Substitutions in a Nanobody Against a YdhG-like Protein

The target is a YdhG-like domain-containing protein from Lactobacillaceae.

Target sequence: MPSRVKVTDTNDYINKAAIAAQPILSTLAQLITSELLDFTAKIKWNLPFYEHDKQYVSIAAYQAHVSLSISADLDDATLTAAKTAGYATGQKRLNIGLDQPVPVALVRQVLQLIA

Starting nanobody, numbered sequentially along its chain: QVQLVETGGGLVQAGGSLRLSCAASGRTISNYYMAWFRQAPGTEREFVALITSGGSTEYADSVKGRFVISRDNDKNMAYLQMNSLKSEDTAIYYCGADDGGLVDLAHIPIGYDYWGQGTQVTVSS

The predicted pose of the binder on its target:
Amino acid sequence: MPSRVKVTDTNDYINKAAIAAQPILSTLAQLITSELLDFTAKIKWNLPFYEHDKQYVSIAAYQAHVSLSISADLDDATLTAAKTAGYATGQKRLNIGLDQPVPVALVRQVLQLIA
Amino acid sequence: QVQLVETGGGLVQAGGSLRLSCAASGRTISNYYMAWFRQAPGTEREFVALITSGGSTEYADSVKGRFVISRDNDKNMAYLQMNSLKSEDTAIYYCGADDGGLVDLAHIPIGYDYWGQGTQVTVSS
């Protein structure tokens, strides 16, 4: 537990994810590295993590969506923007359905909460 | 959204029992995975037990046979019955919930979207 195949880095994780999740994960990874230049990529809990000091962001594929999770609570402005754009959220994450496009501007807004 | 509140923690002698409760509000939990995690000082939050929306359960090896997770969807509650407690069980216990397809994420903290504030369990010898 987890009994799944160990991944070695972000690209390995993406290549082993469900086909429908792969383009979403790839786009998120690119946005993270372009927006958070001081963050360092690693694998934690068999997932891609990007960390700087006490801040982190991670991406993970669920059965029907991909989550972008950050170390801070989403603020009211971001929750409203996500709701208006039709994307589900949690306490610290933005969920992108496998049939939804990556909402680039919204993703950047989320990442700026921990920049 | 979902709010979770843990109760039932406290000080107990080794070999004793405690029952933790997780009260959920905001939405019914009937379609949620519910889980208990714990965190001792200087460690990361670790998986203890989960119960799926369908009622199937899984346990960490360290608690198998001693702990029982259950749910009562009518009361919007999840429970952790902890028996034969050991000093190693001392930790803050957190209730987590998620309504997504967790797949490989069910045993790690980031898989769960909603969390309570935790309840302290202290087992004395």

All structures and binding effects described here are computed, and none has been measured.

1. With the starting nanobody as the reference, what does asparagine in place of Gly111, in the CDR3 loop, do? Result: predicted binding is much weaker. The glycine only grazes the target's Tyr62 and Arg93, and the mutant has no reliable pose. Glycine lacks a side chain and allows unusual backbone angles, so its value may lie in space or loop shape.

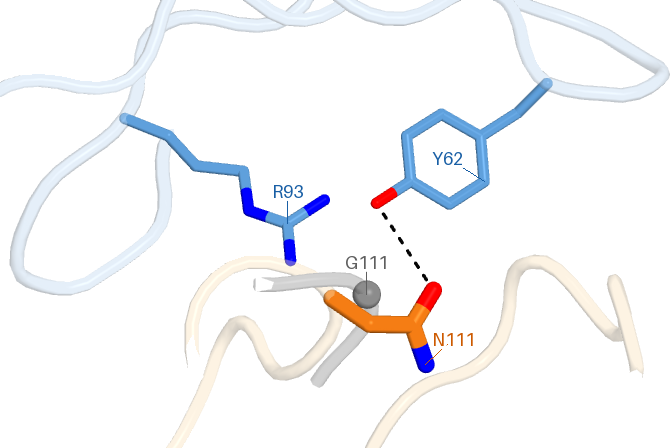
Asparagine in place of Gly111 near target Tyr62 and Arg93, with the old residue gray, the new one orange and the target's residues blue. Only one of the repeated predictions is pictured each time, with dashes for its possible hydrogen bonds; the text goes by what most predictions agree on, which may be fewer bonds.

2. What about tyrosine in place of Gly111? Result: this is predicted to weaken binding greatly. An aromatic ring could in principle stack against the target's Tyr62 or Arg93, but no convincing complex emerges. The ring may need more room than the site offers.

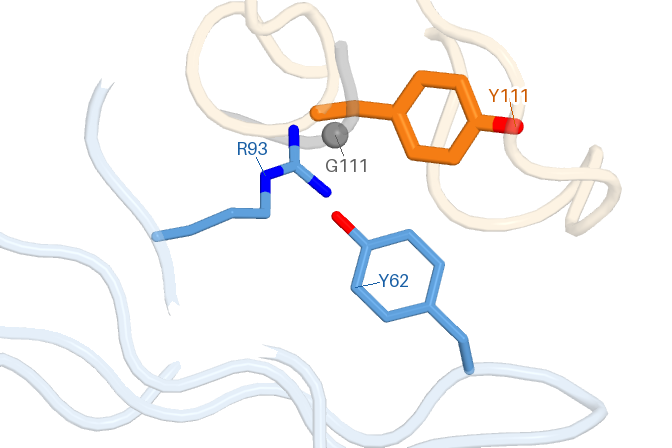
Tyrosine in place of Gly111, with target Tyr62 and Arg93.

3. How does lysine in place of His107, also in CDR3, fare? Result: predicted affinity is lower. The histidine rests against the target's Met1, whereas the mutant's placement is uncertain. A flexible, charged chain may be a poorer partner for methionine than a flat ring.

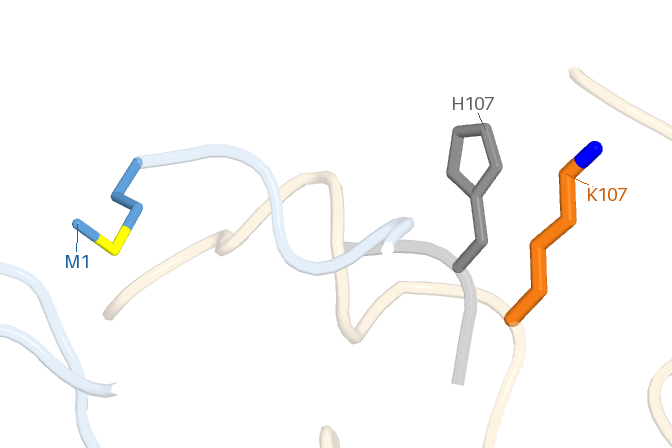
Lysine in place of His107, with target Met1.

4. What follows from lysine in place of Gly111? Result: predicted binding is far weaker, and the pose is unreliable. Lysine would bring positive charge near the target's Arg93, but neutral residues fare badly here too, so repulsion is unlikely to be the whole explanation.

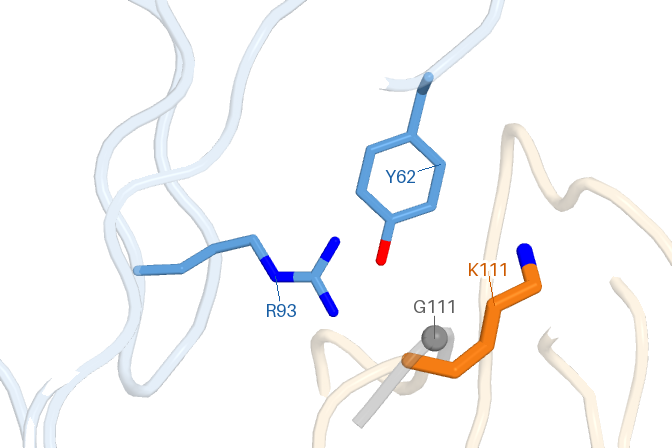
Lysine in place of Gly111, with target Tyr62 and Arg93.

5. And alanine in place of Gly111? Result: predicted affinity drops sharply. Just a methyl group is added near the target's Tyr62 and Arg93, yet the complex can no longer be modelled with confidence. This suggests either a very tight fit or a backbone conformation that only glycine adopts easily.

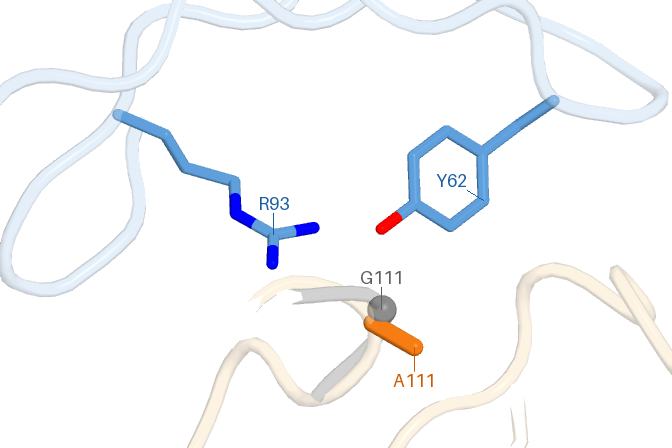
Alanine in place of Gly111, with target Tyr62 and Arg93.

6. What happens with tyrosine in place of Asp113 in CDR3? Result: the substitution is predicted to weaken binding greatly. The aspartate lies against the target's Gly90 and Arg93, forms a salt bridge with that arginine and hydrogen-bonds to the Gln91 backbone. The mutant has no dependable pose, probably because a large neutral ring cannot do the work of a compact carboxylate.

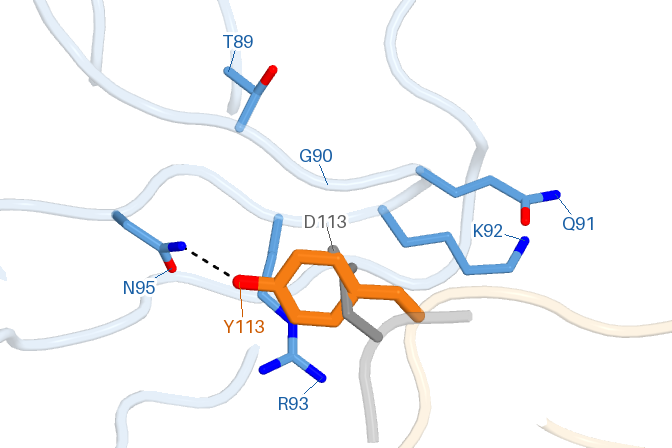
Tyrosine in place of Asp113, with target residues including Gly90, Gln91 and Arg93.

7. What is the effect of leucine in place of Tyr112, the preceding CDR3 residue? Result: predicted binding is weaker, with an uncertain pose. The tyrosine has no consistent contact with the target, so contacts do not explain the loss. Its ring may help hold the loop in shape.

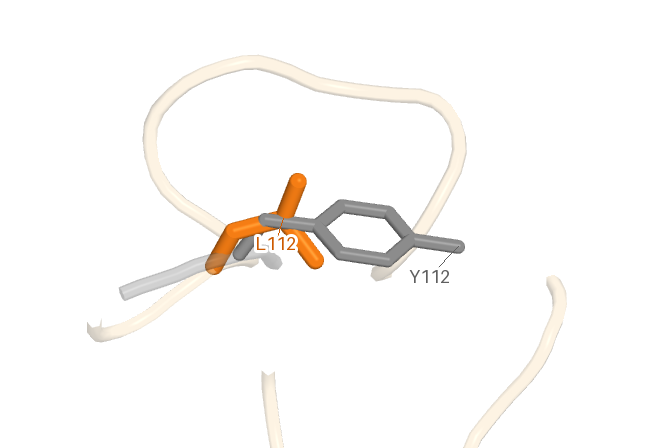
Leucine in place of Tyr112, with no target residue near enough to draw.

8. What does isoleucine in place of Gly101, earlier in CDR3, do? Result: predicted binding is much stronger, and this mutant becomes the reference. The glycine brushes the target's Tyr62 and Gln63, while the isoleucine makes no lasting target contact.

Elsewhere, the binder's Gln1 gains a hydrogen bond to the target's Gly90 backbone, and its Ile110 now packs against target Tyr56. Binder Leu105 loses its packing with target Tyr62, as does binder Pro109 with target Trp45. The benefit seems indirect: a branched residue may restrict the loop and change how it sits.

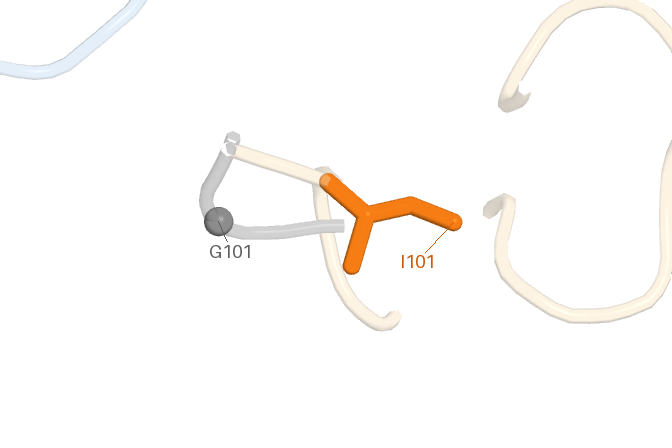
Isoleucine in place of Gly101, with the old binder laid onto the new pose and no target residue near enough to draw.

9. With Ile101 carried forward, what comes of arginine in place of Tyr114, at the end of CDR3? Result: predicted affinity is much lower. The tyrosine lies against the target's Gly90 and Gln91, which the arginine hardly reaches. The binder's Gln1 also loses its hydrogen bonds to target Thr89 and Gly90, and its Asp113 stops packing against Gln91. A broad ring seems to suit this target loop and support the neighboring contacts.

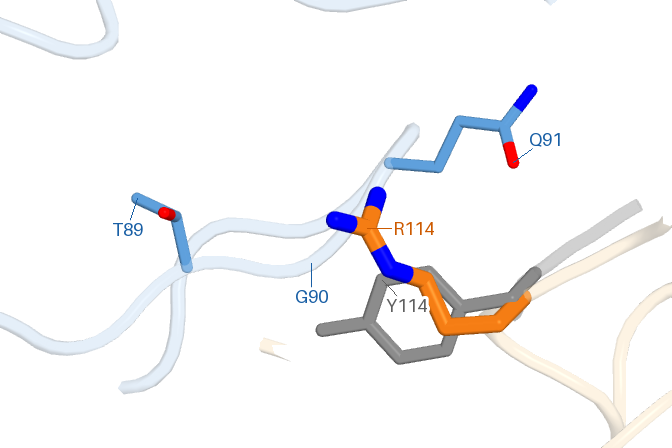
Arginine in place of Tyr114, with target Thr89, Gly90 and Gln91.

10. How does serine in place of Leu105, in the middle of CDR3, compare? Result: predicted binding is far weaker. In the reference, the leucine makes only light contact with the target's Arg4, Trp45 and Leu47, yet the mutant finds no reliable pose. A small polar residue may leave this largely hydrophobic patch, or the loop itself, poorly packed.

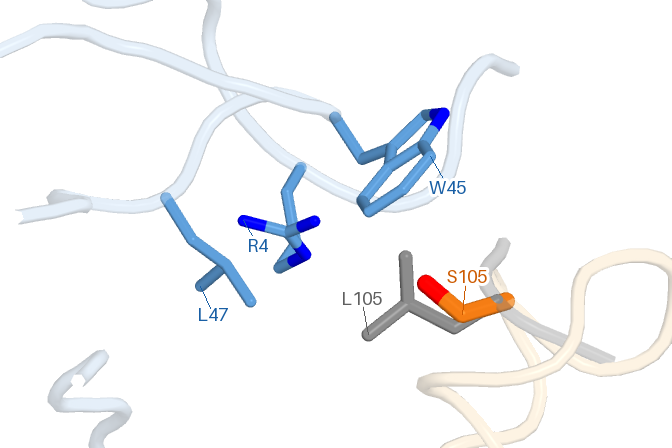
Serine in place of Leu105, laid onto the reference pose, with target Arg4, Trp45 and Leu47.

11. What does leucine in place of Gly111 do in this reference? Result: it is predicted to weaken binding severely. The glycine's backbone now hydrogen-bonds to the target's Arg93, while the mutant cannot be placed with confidence. Small, large, polar, charged and hydrophobic replacements all behave alike, suggesting that the loop needs glycine itself.

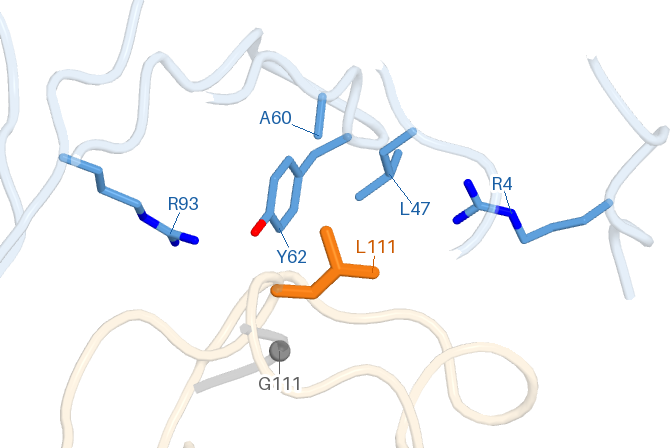
Leucine in place of Gly111, with target residues including Leu47, Tyr62 and Arg93.

12. What about asparagine in place of Tyr114? Result: predicted affinity falls steeply. Packing against the target's Gly90 and Gln91 dwindles to a slight touch on Gln91, and binder Gln1 loses its hydrogen bond to the Gly90 backbone. Binder Leu105 settles against target Leu47, but that apparently cannot make up for the missing ring.

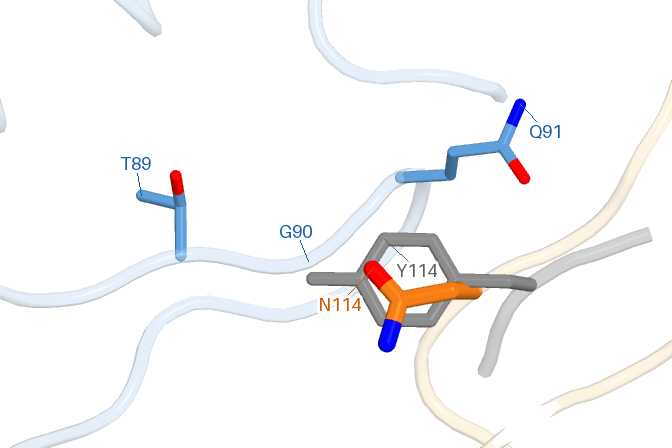
Asparagine in place of Tyr114, with target Thr89, Gly90 and Gln91.

13. What changes with isoleucine in place of Leu102 in CDR3? Result: predicted binding is weaker. Both isomers pack against the target's Tyr62, and binder Leu105 even gains packing with target Leu47, so the contacts do not account for the decline. Branching closer to the backbone may suit the loop less well.

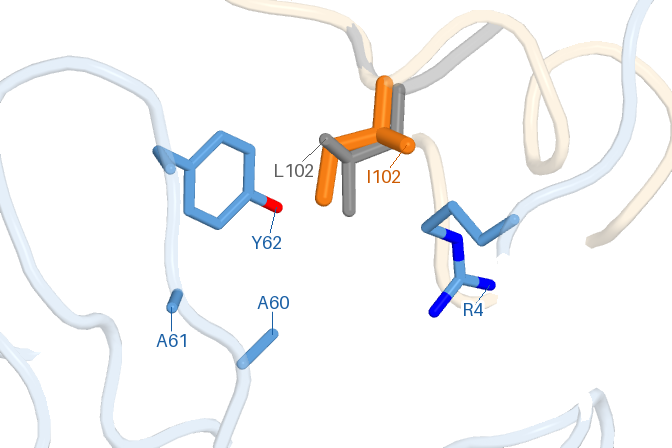
Isoleucine in place of Leu102, with target Arg4, Ala60, Ala61 and Tyr62.

14. What follows from aspartate in place of Tyr112? Result: predicted affinity is far lower. In this reference the tyrosine just skims the target's Arg93. The mutant adopts a different pose, in which the aspartate packs against target Tyr62, forms a backbone-to-backbone hydrogen bond with Ala61 and hydrogen-bonds to the Gln63 backbone. More contacts at one residue need not make a better complex, and losing the ring may have reshaped the loop.

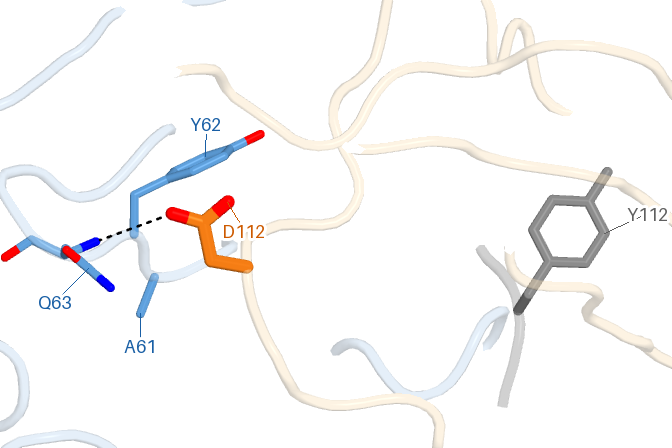
Aspartate in place of Tyr112, with the old binder laid onto the new pose, beside target Ala61, Tyr62 and Gln63.

15. How does leucine in place of Ile108 in CDR3 fare? Result: the substitution is predicted to weaken binding greatly. The isoleucine packs against the target's Trp45, and the mutant has no trustworthy pose. The two residues are alike in size and hydrophobicity, so the position of the branch probably matters.

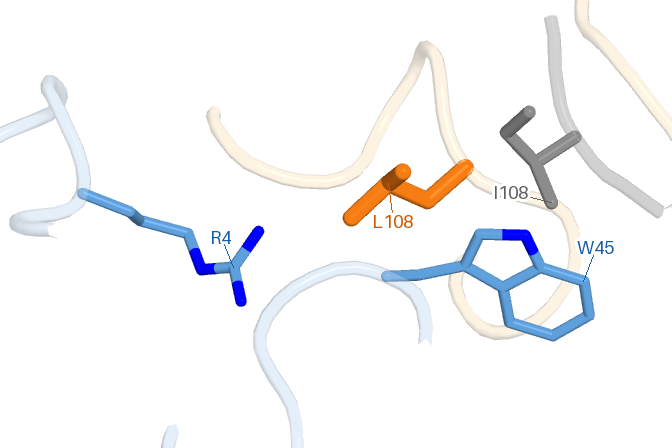
Leucine in place of Ile108, with target Arg4 and Trp45.

16. What happens with leucine in place of Tyr114? Result: predicted binding is weaker, though less drastically than with arginine or asparagine. The leucine loses the packing against target Gly90 and only grazes Gln91. Binder Gln1 gives up its hydrogen bonds to target Thr89 and Gly90, while binder Leu105 gains packing with target Leu47. Hydrophobic bulk may replace part of what the ring provides.

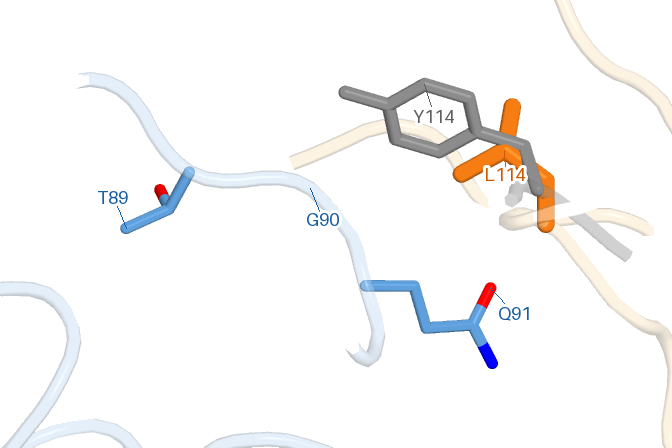
Leucine in place of Tyr114, with target Thr89, Gly90 and Gln91.

17. And glutamine in place of Tyr112? Result: predicted affinity is much lower, and the pose is uncertain. The tyrosine's slight contact with target Arg93 hardly explains so large an effect. Both polar replacements cost more than leucine did in the starting design, which fits a structural role for a large, mostly nonpolar side chain.

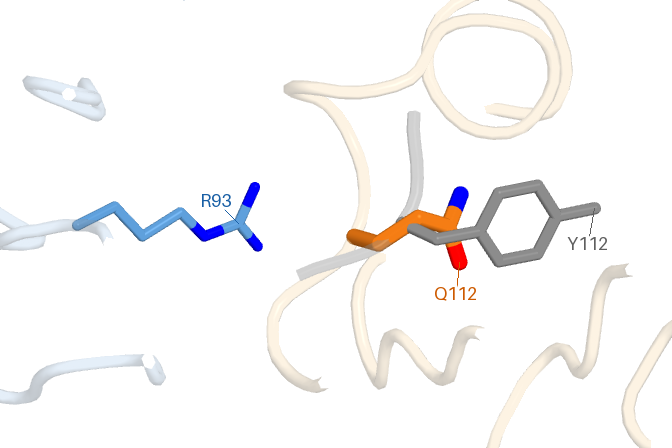
Glutamine in place of Tyr112, with target Arg93.

18. What does arginine in place of Leu105 do? Result: predicted binding is much weaker, with no convincing pose. The substitution would put a long, positive side chain where leucine lightly meets the target's Arg4, Trp45 and Leu47. Repulsion from Arg4 may contribute, but the loss of hydrophobic character is what this mutant shares with the serine one.

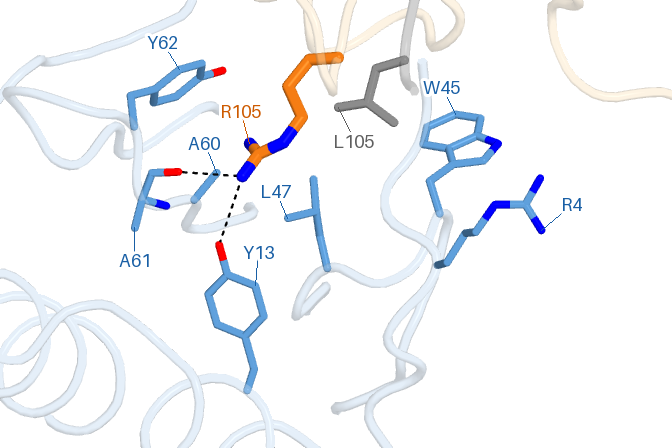
Arginine in place of Leu105, with target residues including Arg4, Trp45 and Leu47.

19. What is the effect of valine in place of Ile108? Result: it is predicted to strengthen binding, and this mutant becomes the reference. Valine keeps the packing against target Trp45, and the binder's framework residue Trp115 gains packing with target Lys92. Like isoleucine and unlike leucine, valine branches next to the backbone, so it may preserve the local shape while its smaller size lets the binder settle better.

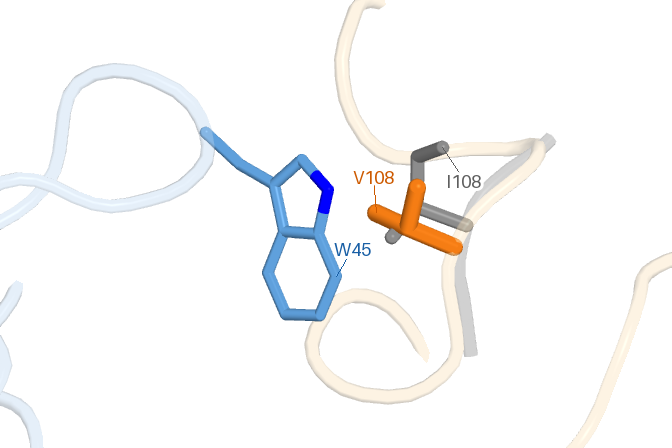
Valine in place of Ile108, with target Trp45.

The best design overall carries isoleucine in place of Gly101 and valine in place of Ile108. Its predicted binding is much stronger than the starting nanobody's, and its interface is modelled with confidence.

Final sequence: QVQLVETGGGLVQAGGSLRLSCAASGRTISNYYMAWFRQAPGTEREFVALITSGGSTEYADSVKGRFVISRDNDKNMAYLQMNSLKSEDTAIYYCGADDGILVDLAHVPIGYDYWGQGTQVTVSS

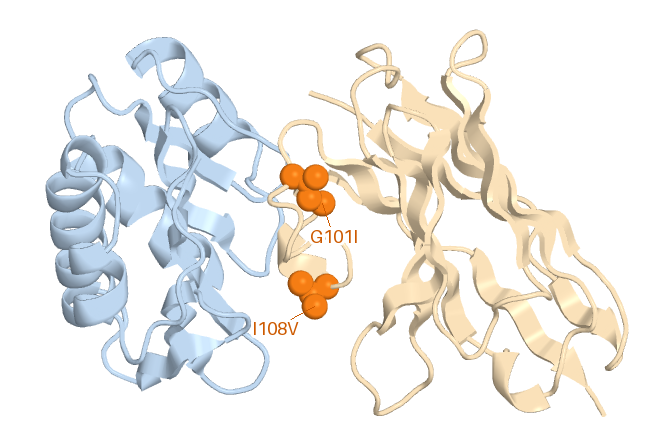
The final complex, with the target pale blue, the binder pale orange and the changed side chains, Ile101 and Val108, as orange spheres.

What does this target want from a binder? The predictions favor a CDR3 that covers its aromatic and hydrophobic residues with closely fitted nonpolar side chains. Binder Leu102 meets target Pro2 and Tyr62, Leu105 meets Leu47, Val108 and Pro109 meet Trp45, and Ile110 meets Trp45, Phe49 and Tyr56. Shape counts, with leucine preferred at 102 and valine at 108.

The target's arginines take acidic partners: binder Asp98 pairs with Arg93 and Asp104 with Arg4, although neither aspartate was varied. Arg93 also hydrogen-bonds to the backbone of binder Ile110 and Gly111. The target's Thr89 to Lys92 loop is held by hydrogen bonds from binder Gln1, Asp113 and Trp115 and by the ring of Tyr114.

The predictions also favor Ile101 and Tyr112, probably for loop shape, and histidine over lysine at 107. They argue against replacing Gly111, putting polar or charged residues at 105, exchanging Asp113 for a bulky neutral ring, or giving up the aromatic side chains at 112 and 114.